# Nanobody variants against a TACK group nucleotidyltransferase domain-containing protein

The target is a nucleotidyltransferase domain-containing protein from the TACK group: MSPWHLGVLTMPLRSLNGLRELFLRRRAELIKRQDELFSEFTRKITCKYRKCSIVLFGSRARGTHVSYSDYDVAVIFEKISDGFKLIEELRRLKPRGFSLDLIVFELKDLEDPLVKKMLSDCVILYDALKVSNILEKKINK

The starting nanobody, numbered sequentially rather than by an antibody scheme: QLQLVESGGGLVQAGGSMRLSCAASRNIASYFMGWHRQAPGKQRELVAKIYNRWTAYADSVKGRFTISRDNTKNTVYLQMNSLKVEDTAVYYCAAEVFSGDADYWGQGTQVTVSS

Computed backbone of the complex, before any changes:
């Protein structure tokens, strides 16, 4: 007798609903924890680098993500003297517990059509450089 | 999931020039891209790296090698000038992502500099 048939046919309806509710609750808790860690990360960035803009792009900005999708983040500065040092310092601010895809831009890079396409569906998280005007996006508050 | 394919290696006389290419299977804007090399009996060493517009080089190649990229082609280049016999190695393209904590490597391309 196949365990496959016994598992499906004999499972109580309340047990199925209970398992679904537990799964959904755990998923919501993971997403909430990831969002908290991500907010901590962006707050640390703005505390250290007040003159920047922070933009979320990719699936999380579009709302098409799953709970383990990357946070695709661009941090924009007026000018960057050493991009390797800067990105390493930004990476150090990241707490464990979520996946990050991090890129830095100078403000002038926003004129590049490839960058504009990459950021076409973005959400602006912090905007000291007023990139909202360049990207034609509203700042979410 | 990111694939890297090197090309452009071969045999060249000392003092000559050669350009290596690394084609990526998708957008590389957020990746640290680099060229590494491994000579026979030696450990693999970083030669050059590029992130966005920023570059860095091993001391042994500064002023002779130039790393660059073409984002429209998702391709990274290594222009090698004033080649020396000690530049003989297998050259590897590599990518590093912050979020993945994984390095991606190409298969390597042989560069042989003859005296």
């Amino acid at each position: 007798m196949s365990p496959w048939h016994l598992g499906v046919l004999t499972m109580p309806l309340r047990s199925l609903n209970g398992l679904r509710e537990l799964f959904l609750r755990r998923r919501a808790e993971l997403i909430k924890r990831q969002d908290e860690l991500f907010s901590e990360f962006t707050r640390k960035i703005t505390c250290k680098y007040r003159k920047c803009s922070i933009v979320l792009f990719g699936s999380r900005a579009r709302g098409t993500h799953v709970s383990y999708s990357d946070y695709d983040v661009a941090v924009i500065f007026e000018k960057i003297s050493d991009g390797f040092k800067l990105i390493e310092e930004l990476r150090r601010l990241k707490p464990r517990g979520f996946s990050l895809d991090l890129i830095v831009f100078e403000l002038k890079d926003l004129e590049d059509p490839l960058v504009k396409k990459m950021l076409s569906d973005c959400v602006i998280l912090y905007d000291a450089l007023k990139v909202s005007n360049i990207l034609e996006k509203k700042i979410n508050k | 999931q990111l694939q890297l394919v090197e090309s452009g290696g071969g045999l060249v006389q000392a003092g000559g020039s050669m350009r290596l290419s690394c084609a990526a299977s998708r957008n590389i804007a957020s990746y640290f891209m680099g060229w590494h090399r491994q000579a026979p009996g030696k450990q693999r060493e970083l030669v050059a790296k590029i992130y966005n517009r920023w570059t860095a080089y091993a001391d042994s190649v500064k002023g002779r090698f130039t790393i660059s990229r073409d984002n429209t082609k998702n391709t990274v280049y290594l222009q090698m000038n004033s080649l020396k016999v000690e530049d003989t190695a297998v050259y590897y393209c590599a990518a590093e992502v912050f979020s993945g904590d994984a390095d991606y490597w190409g298969q390597g391309t042989q560069v042989t500099v003859s005296s």

All structures here, and the effect of every edit, are computational predictions rather than measurements.

## CDR2 around target F84

Round 1 makes the edit A56D in the nanobody's CDR2, and it is predicted to be beneficial. The alanine only grazes F84, on a target helix, and the aspartate does the same. A negative charge evidently suits this peripheral position, but the contacts don't explain the gain. A56D is carried forward into the incumbent, the best design so far, on which each new round builds and against which it is judged.

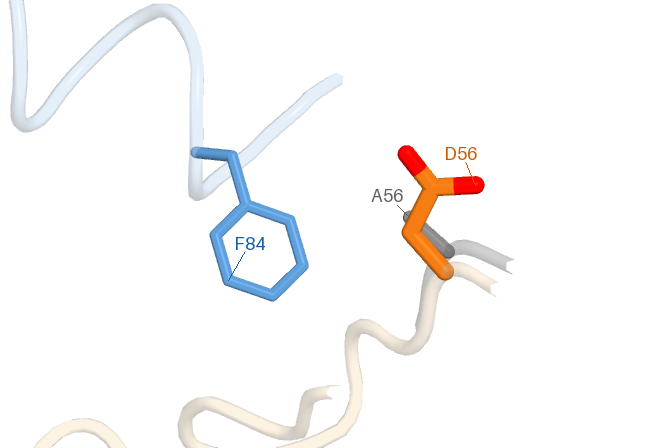
A56D beside target F84, with the old side chain in gray, the new one in orange and the target in blue. Only one of the repeated predictions is pictured each time, with dashes for its possible hydrogen bonds; some don't hold up in repeat predictions, and the text doesn't count them.

Round 2 tries W54L, also in CDR2, which is predicted to destabilize the complex severely. The tryptophan lies against target I80, G83, F84 and V104, whereas the leucine variant cannot be placed reliably on the target at all. Having no side chain, target G83 probably leaves room for a broad, flat ring that leucine cannot imitate, although it too is hydrophobic. The incumbent keeps W54.

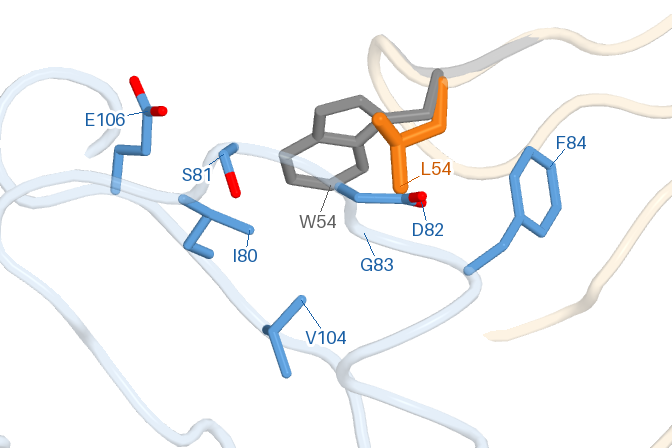
W54L laid onto the earlier design's pose, among target I80, G83, F84 and V104.

## Target R91 and the nearby hydrophobic surface

In round 3, N52S+E96D is disfavored by the calculation. Binder N52 in CDR2 hydrogen-bonds to the backbone of target V104, and binder E96 in CDR3 forms a salt bridge with target R91. Neither replacement holds a steady contact, and binder F98 also comes away from target I87 and L100. Aspartate keeps the charge but is a methylene shorter, so reach is a plausible problem, though the cost can't be divided between the edits.

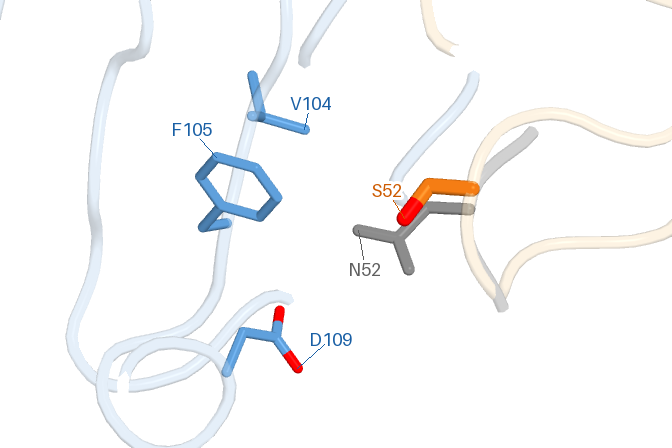
N52S with target V104, F105 and D109.

Round 4 pairs a CDR1 edit with a CDR3 edit, A29I+E96S, and is predicted to diminish binding. Binder A29 only brushes target I103 and M118, while isoleucine settles against M118. Serine, however, gives up the salt bridge to target R91, and binder F98 loses its backbone hydrogen bond to that arginine along with its contacts to target I87 and L102. As in round 3, a shorter residue 96 accompanies a looser F98, which hints that it helps position CDR3. Neither edit is kept.

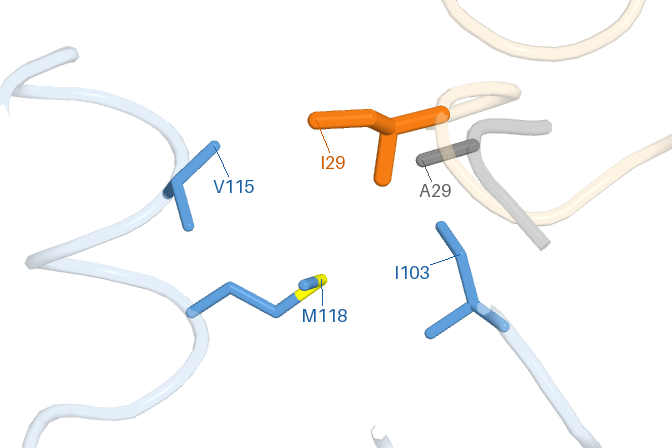
A29I with target I103, V115 and M118.

The calculation favors round 5's edit, F32I in CDR1. The phenylalanine touches target F84, I87 and R91, and the isoleucine retains only F84. Elsewhere, binder S30 gains contact with target D101, and the backbone hydrogen bond to target R91 passes from binder F98 to V97. The smaller side chain may let the neighboring loops settle differently, so an edit should be judged by more than its own contacts. F32I joins A56D in the incumbent.

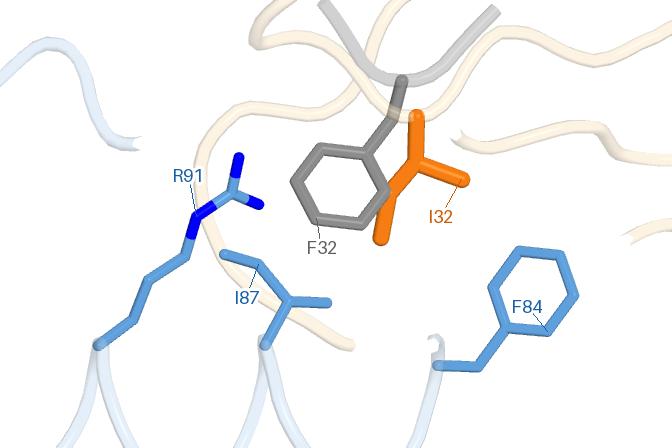
F32I with target F84, I87 and R91.

Round 6, S99H in CDR3, is predicted to be neutral. Serine makes a glancing contact with target E88, and histidine makes an equally light one with target R92. The position seems to sit on the rim, where a larger polar side chain finds little to hold. The incumbent is unchanged.

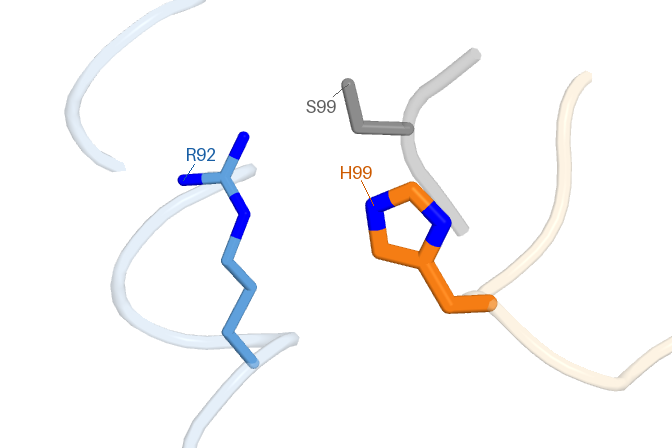
S99H near target R92, with the old binder laid onto the new pose.

## CDR2 along the target strand and its acidic end

For round 7, R53G+V97T, the predicted effect is neutral. Binder R53 forms salt bridges with target E106 and D109 but also sits close to the positive K108, and glycine removes attraction and repulsion together. In CDR3, threonine preserves valine's backbone hydrogen bond to target R91. Binder F98 regains its own backbone bond to that arginine, while binder D56 takes over from I32 against target F84. The salt bridges may be worth less than they look, or the other changes may offset their loss. Neither edit is adopted.

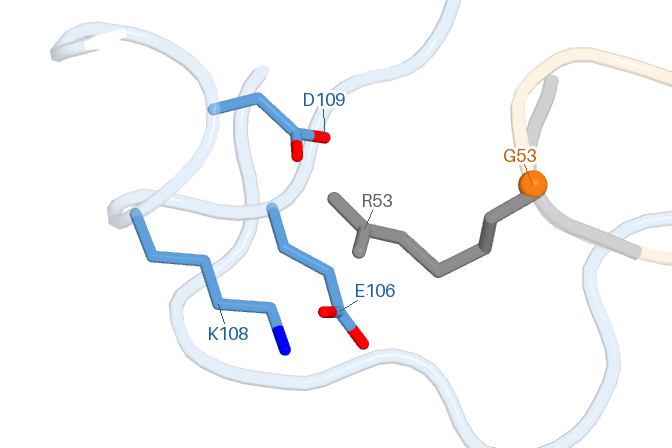
R53G with target E106, K108 and D109.

Round 8 introduces Y31F+Y51S and is predicted to be deleterious. Binder residue 31, in CDR1, has no lasting contact with the target as either tyrosine or phenylalanine. Binder Y51, by contrast, rests against target F84, I87 and V104 and hydrogen-bonds to the strand backbone at L102 and V104. Serine keeps only F84, making it the likelier cause. Framework residue T72 also leaves target L114, and new contacts from binder I32, N52 and R53 don't make up the difference.

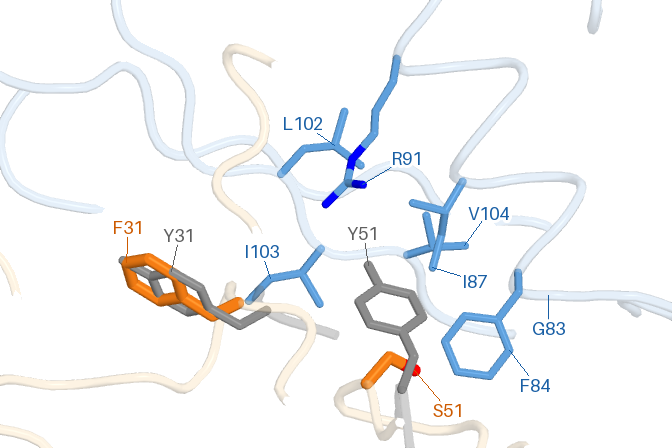
Y31F+Y51S with target F84, I87, L102 and V104.

With K49L+R53Y, both in CDR2, round 9 is predicted to diminish binding sharply. Binder residue 49 contacts target F84 as either lysine or leucine. Tyrosine at 53 trades the salt bridges to target E106 and D109 for a hydrogen bond and packing with D109. Since round 7 loses those bridges at no net cost, their absence seems an incomplete explanation. The rigid ring or the loss of the lysine could matter, but the contacts don't account for so large a drop.

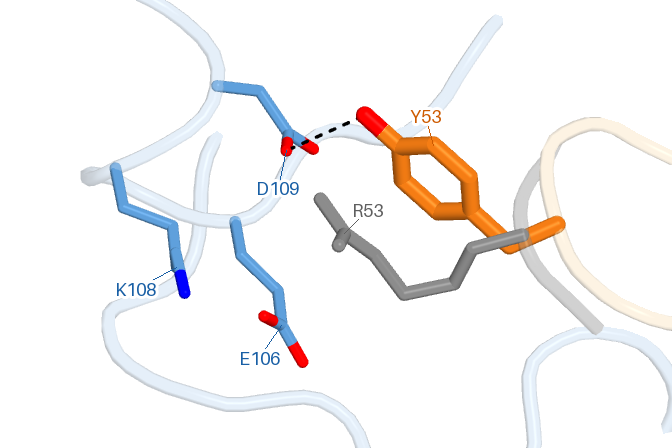
R53Y with target E106, K108 and D109.

Round 10 tests Y51N alone, and the calculation strongly disfavors it. Where tyrosine spans target F84, I87 and the strand backbone, the asparagine variant yields no trustworthy docked arrangement. Asparagine can form hydrogen bonds, but it is short and has little hydrophobic surface. Together with round 8, this suggests that the site needs a ring to cover nonpolar residues while delivering a polar group to the strand. Binder Y51 stays.

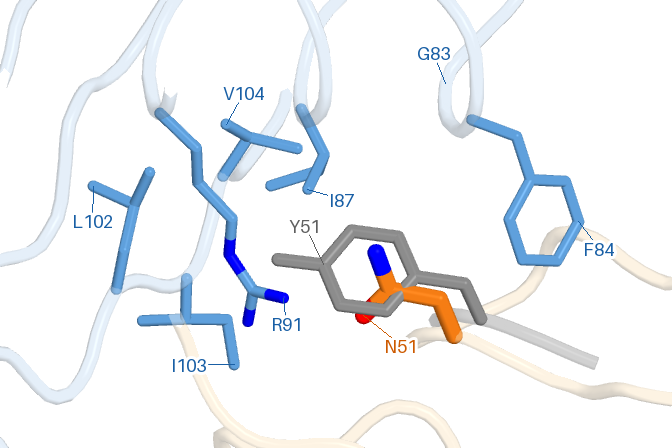
Y51N with target F84, I87, L102 and V104.

K49Q+N52Y, in round 11, is predicted to destabilize the complex. Glutamine maintains the lysine's contact with target F84. Tyrosine at 52 exchanges a hydrogen bond to the backbone of target V104 for packing against F105 and D109, while binder D56 gains target F84 and binder T72 loses target L114. The added bulk might shift the nanobody. However, both variants that replace binder K49 fare poorly, so its charge is also a candidate, and neither explanation is isolated.

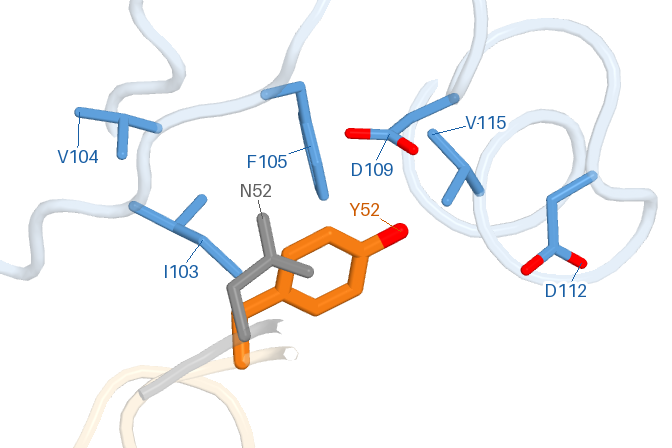
N52Y with target V104, F105 and D109.

## CDR3 against the helix bearing target R91

Round 12 combines E96Q+V97T and is predicted to boost binding. In the incumbent, binder E96 now only skims target R91, without the salt bridge seen earlier. Glutamine, similar in length but uncharged, makes a hydrogen bond to it. Binder residue 97 keeps its backbone bond to the same arginine, and binder F98 recovers one. Read alongside aspartate and serine, this suggests that reach matters more than charge at 96. Still, the F98 bond also appears with V97T in round 7, so credit belongs to the pair, and both edits enter the incumbent.

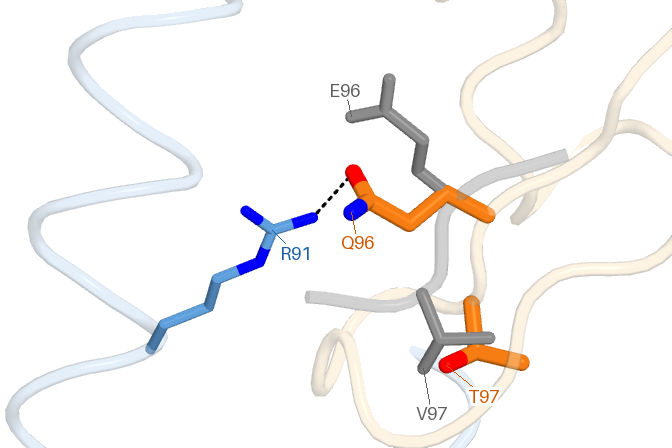
E96Q+V97T with target R91.

In round 13 the edit is F98N, which is predicted to be deleterious. The phenylalanine nestles among target I87, L90 and R91 on the helix and L100 and L102 on the strand. Asparagine touches and hydrogen-bonds to R91 alone, and binder Q96 loses its bond to that residue. A small amide is presumably a poor exchange for a ring that shields this mostly aliphatic patch from water, and the incumbent retains F98.

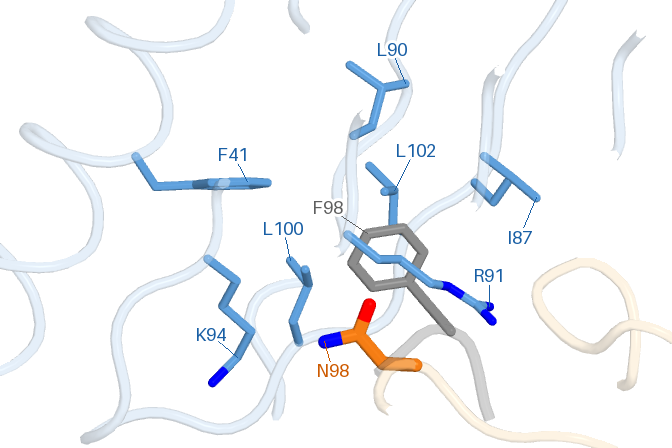
F98N with target I87, L90, R91, L100 and L102.

## CDR1 and CDR2, from the strand to target L114 and M118

Round 14 makes A29M in CDR1, an edit predicted to stabilize the complex. Alanine scarcely reaches target I103 and M118, whereas methionine lies against L114 and M118 on a target helix. A long, flexible, nonpolar side chain seems well suited to bridging that gap. The gain comes even though binder N52 loses its hydrogen bond to the backbone of target V104. A29M is carried forward.

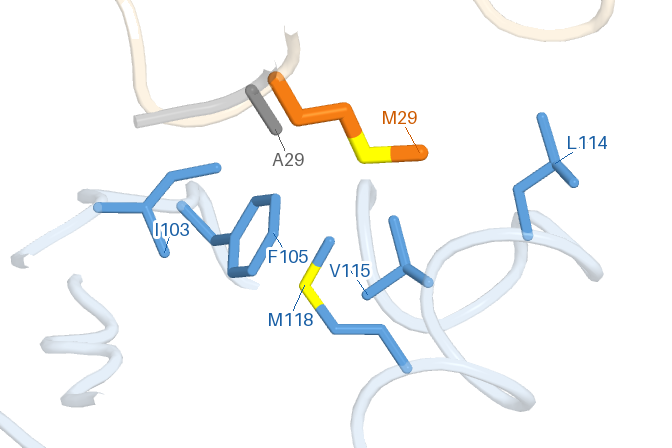
A29M with target I103, L114 and M118.

Round 15, Y51I+R53G, is heavily disfavored by the calculation. Isoleucine preserves the tyrosine's contacts with target F84 and I87 but neither touches V104 nor bonds to its backbone. Glycine drops the salt bridges to target E106 and D109, and binder T72 parts from target L114. Because R53G is tolerated in the round 7 pair, suspicion falls mainly on Y51I, implying that hydrophobicity alone is not enough at that position.

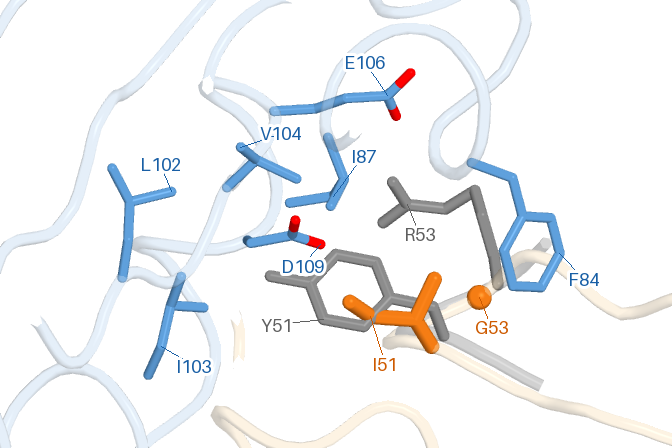
Y51I+R53G with target F84, I87, V104, E106 and D109.

M29V, the edit in round 16, is predicted to diminish binding. Valine still meets target M118 and picks up I103 and F105 on the strand, but it loses L114. The isoleucine of round 4, also branched near the backbone, likewise misses target L114. Reaching that helix residue therefore appears more useful than touching the strand, and the incumbent keeps methionine.

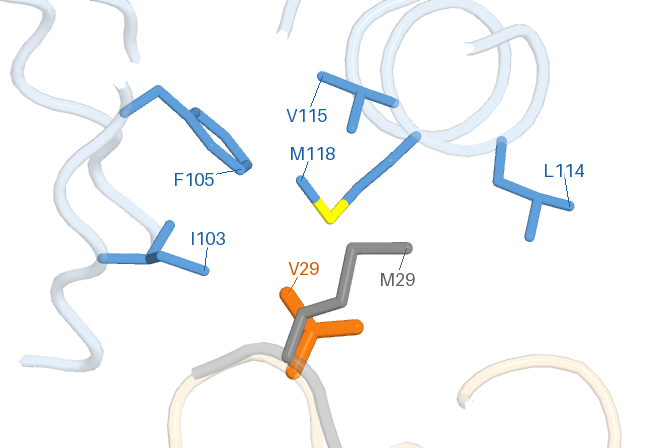
M29V with target I103, F105, L114 and M118.

Round 17 brings S30G+N52S, which is predicted to be neutral. Binder S30 hydrogen-bonds to target D101 and leans on I103, while glycine only grazes L102 and I103. Binder N52, by now bonded to target D109, gives way to a serine with no stable partner. Meanwhile, binder W54 swaps target V104 for D82, and binder F98 gains target F41. The lost hydrogen bonds may contribute little, as is common where water competes for them, or the new packing may compensate. The incumbent stands.

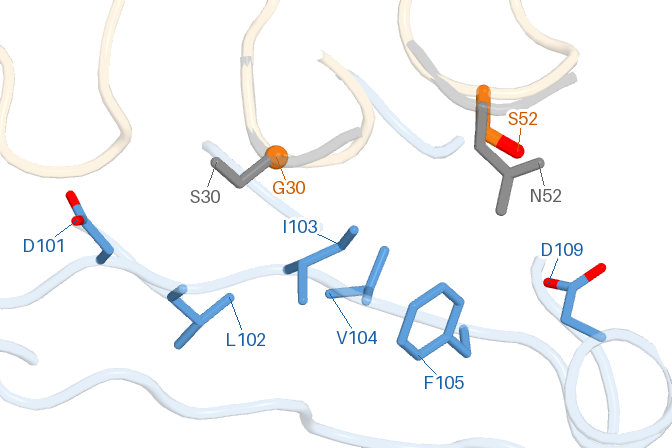
S30G+N52S with target D101, L102, I103 and D109.

## The interface as a whole

The best design overall is the incumbent from round 14, carrying A29M+F32I+A56D+E96Q+V97T. The calculation favors it over the start by a wide margin and models its interface with confidence.

Its sequence is: QLQLVESGGGLVQAGGSMRLSCAASRNIMSYIMGWHRQAPGKQRELVAKIYNRWTDYADSVKGRFTISRDNTKNTVYLQMNSLKVEDTAVYYCAAQTFSGDADYWGQGTQVTVSS

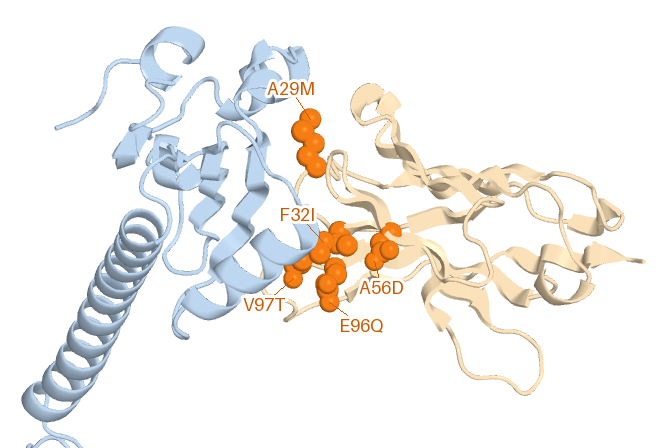
The whole final complex, with the target in pale blue, the binder in pale orange and the side chains that differ from the start as orange spheres.

Above all, the predictions favor aromatic anchors on the target's hydrophobic helix and strand. Binder Y51 covers target F84 and I87 while hydrogen-bonding to the V104 backbone, binder W54 spreads over target I80, G83 and F84, and binder F98 sits among target I87, L90, L100 and L102. Every variant with a smaller polar or aliphatic residue at one of these positions is disfavored.

Around those anchors, the predictions prefer a long, flexible hydrophobic residue at binder position 29 to reach target L114 and M118, isoleucine over phenylalanine at 32, and aspartate over alanine at 56. The favored CDR3 engages target R91 through Q96 and the backbone of T97 and F98. The polar contacts of binder S30, N52 and R53 look more negotiable, since each can be lost in a neutral pair of edits.

The clearest things to avoid are replacing the aromatic anchors and shortening binder M29. On the weaker evidence of paired edits, the predictions also argue against shortening binder residue 96, replacing K49, or putting tyrosine at 52 or 53.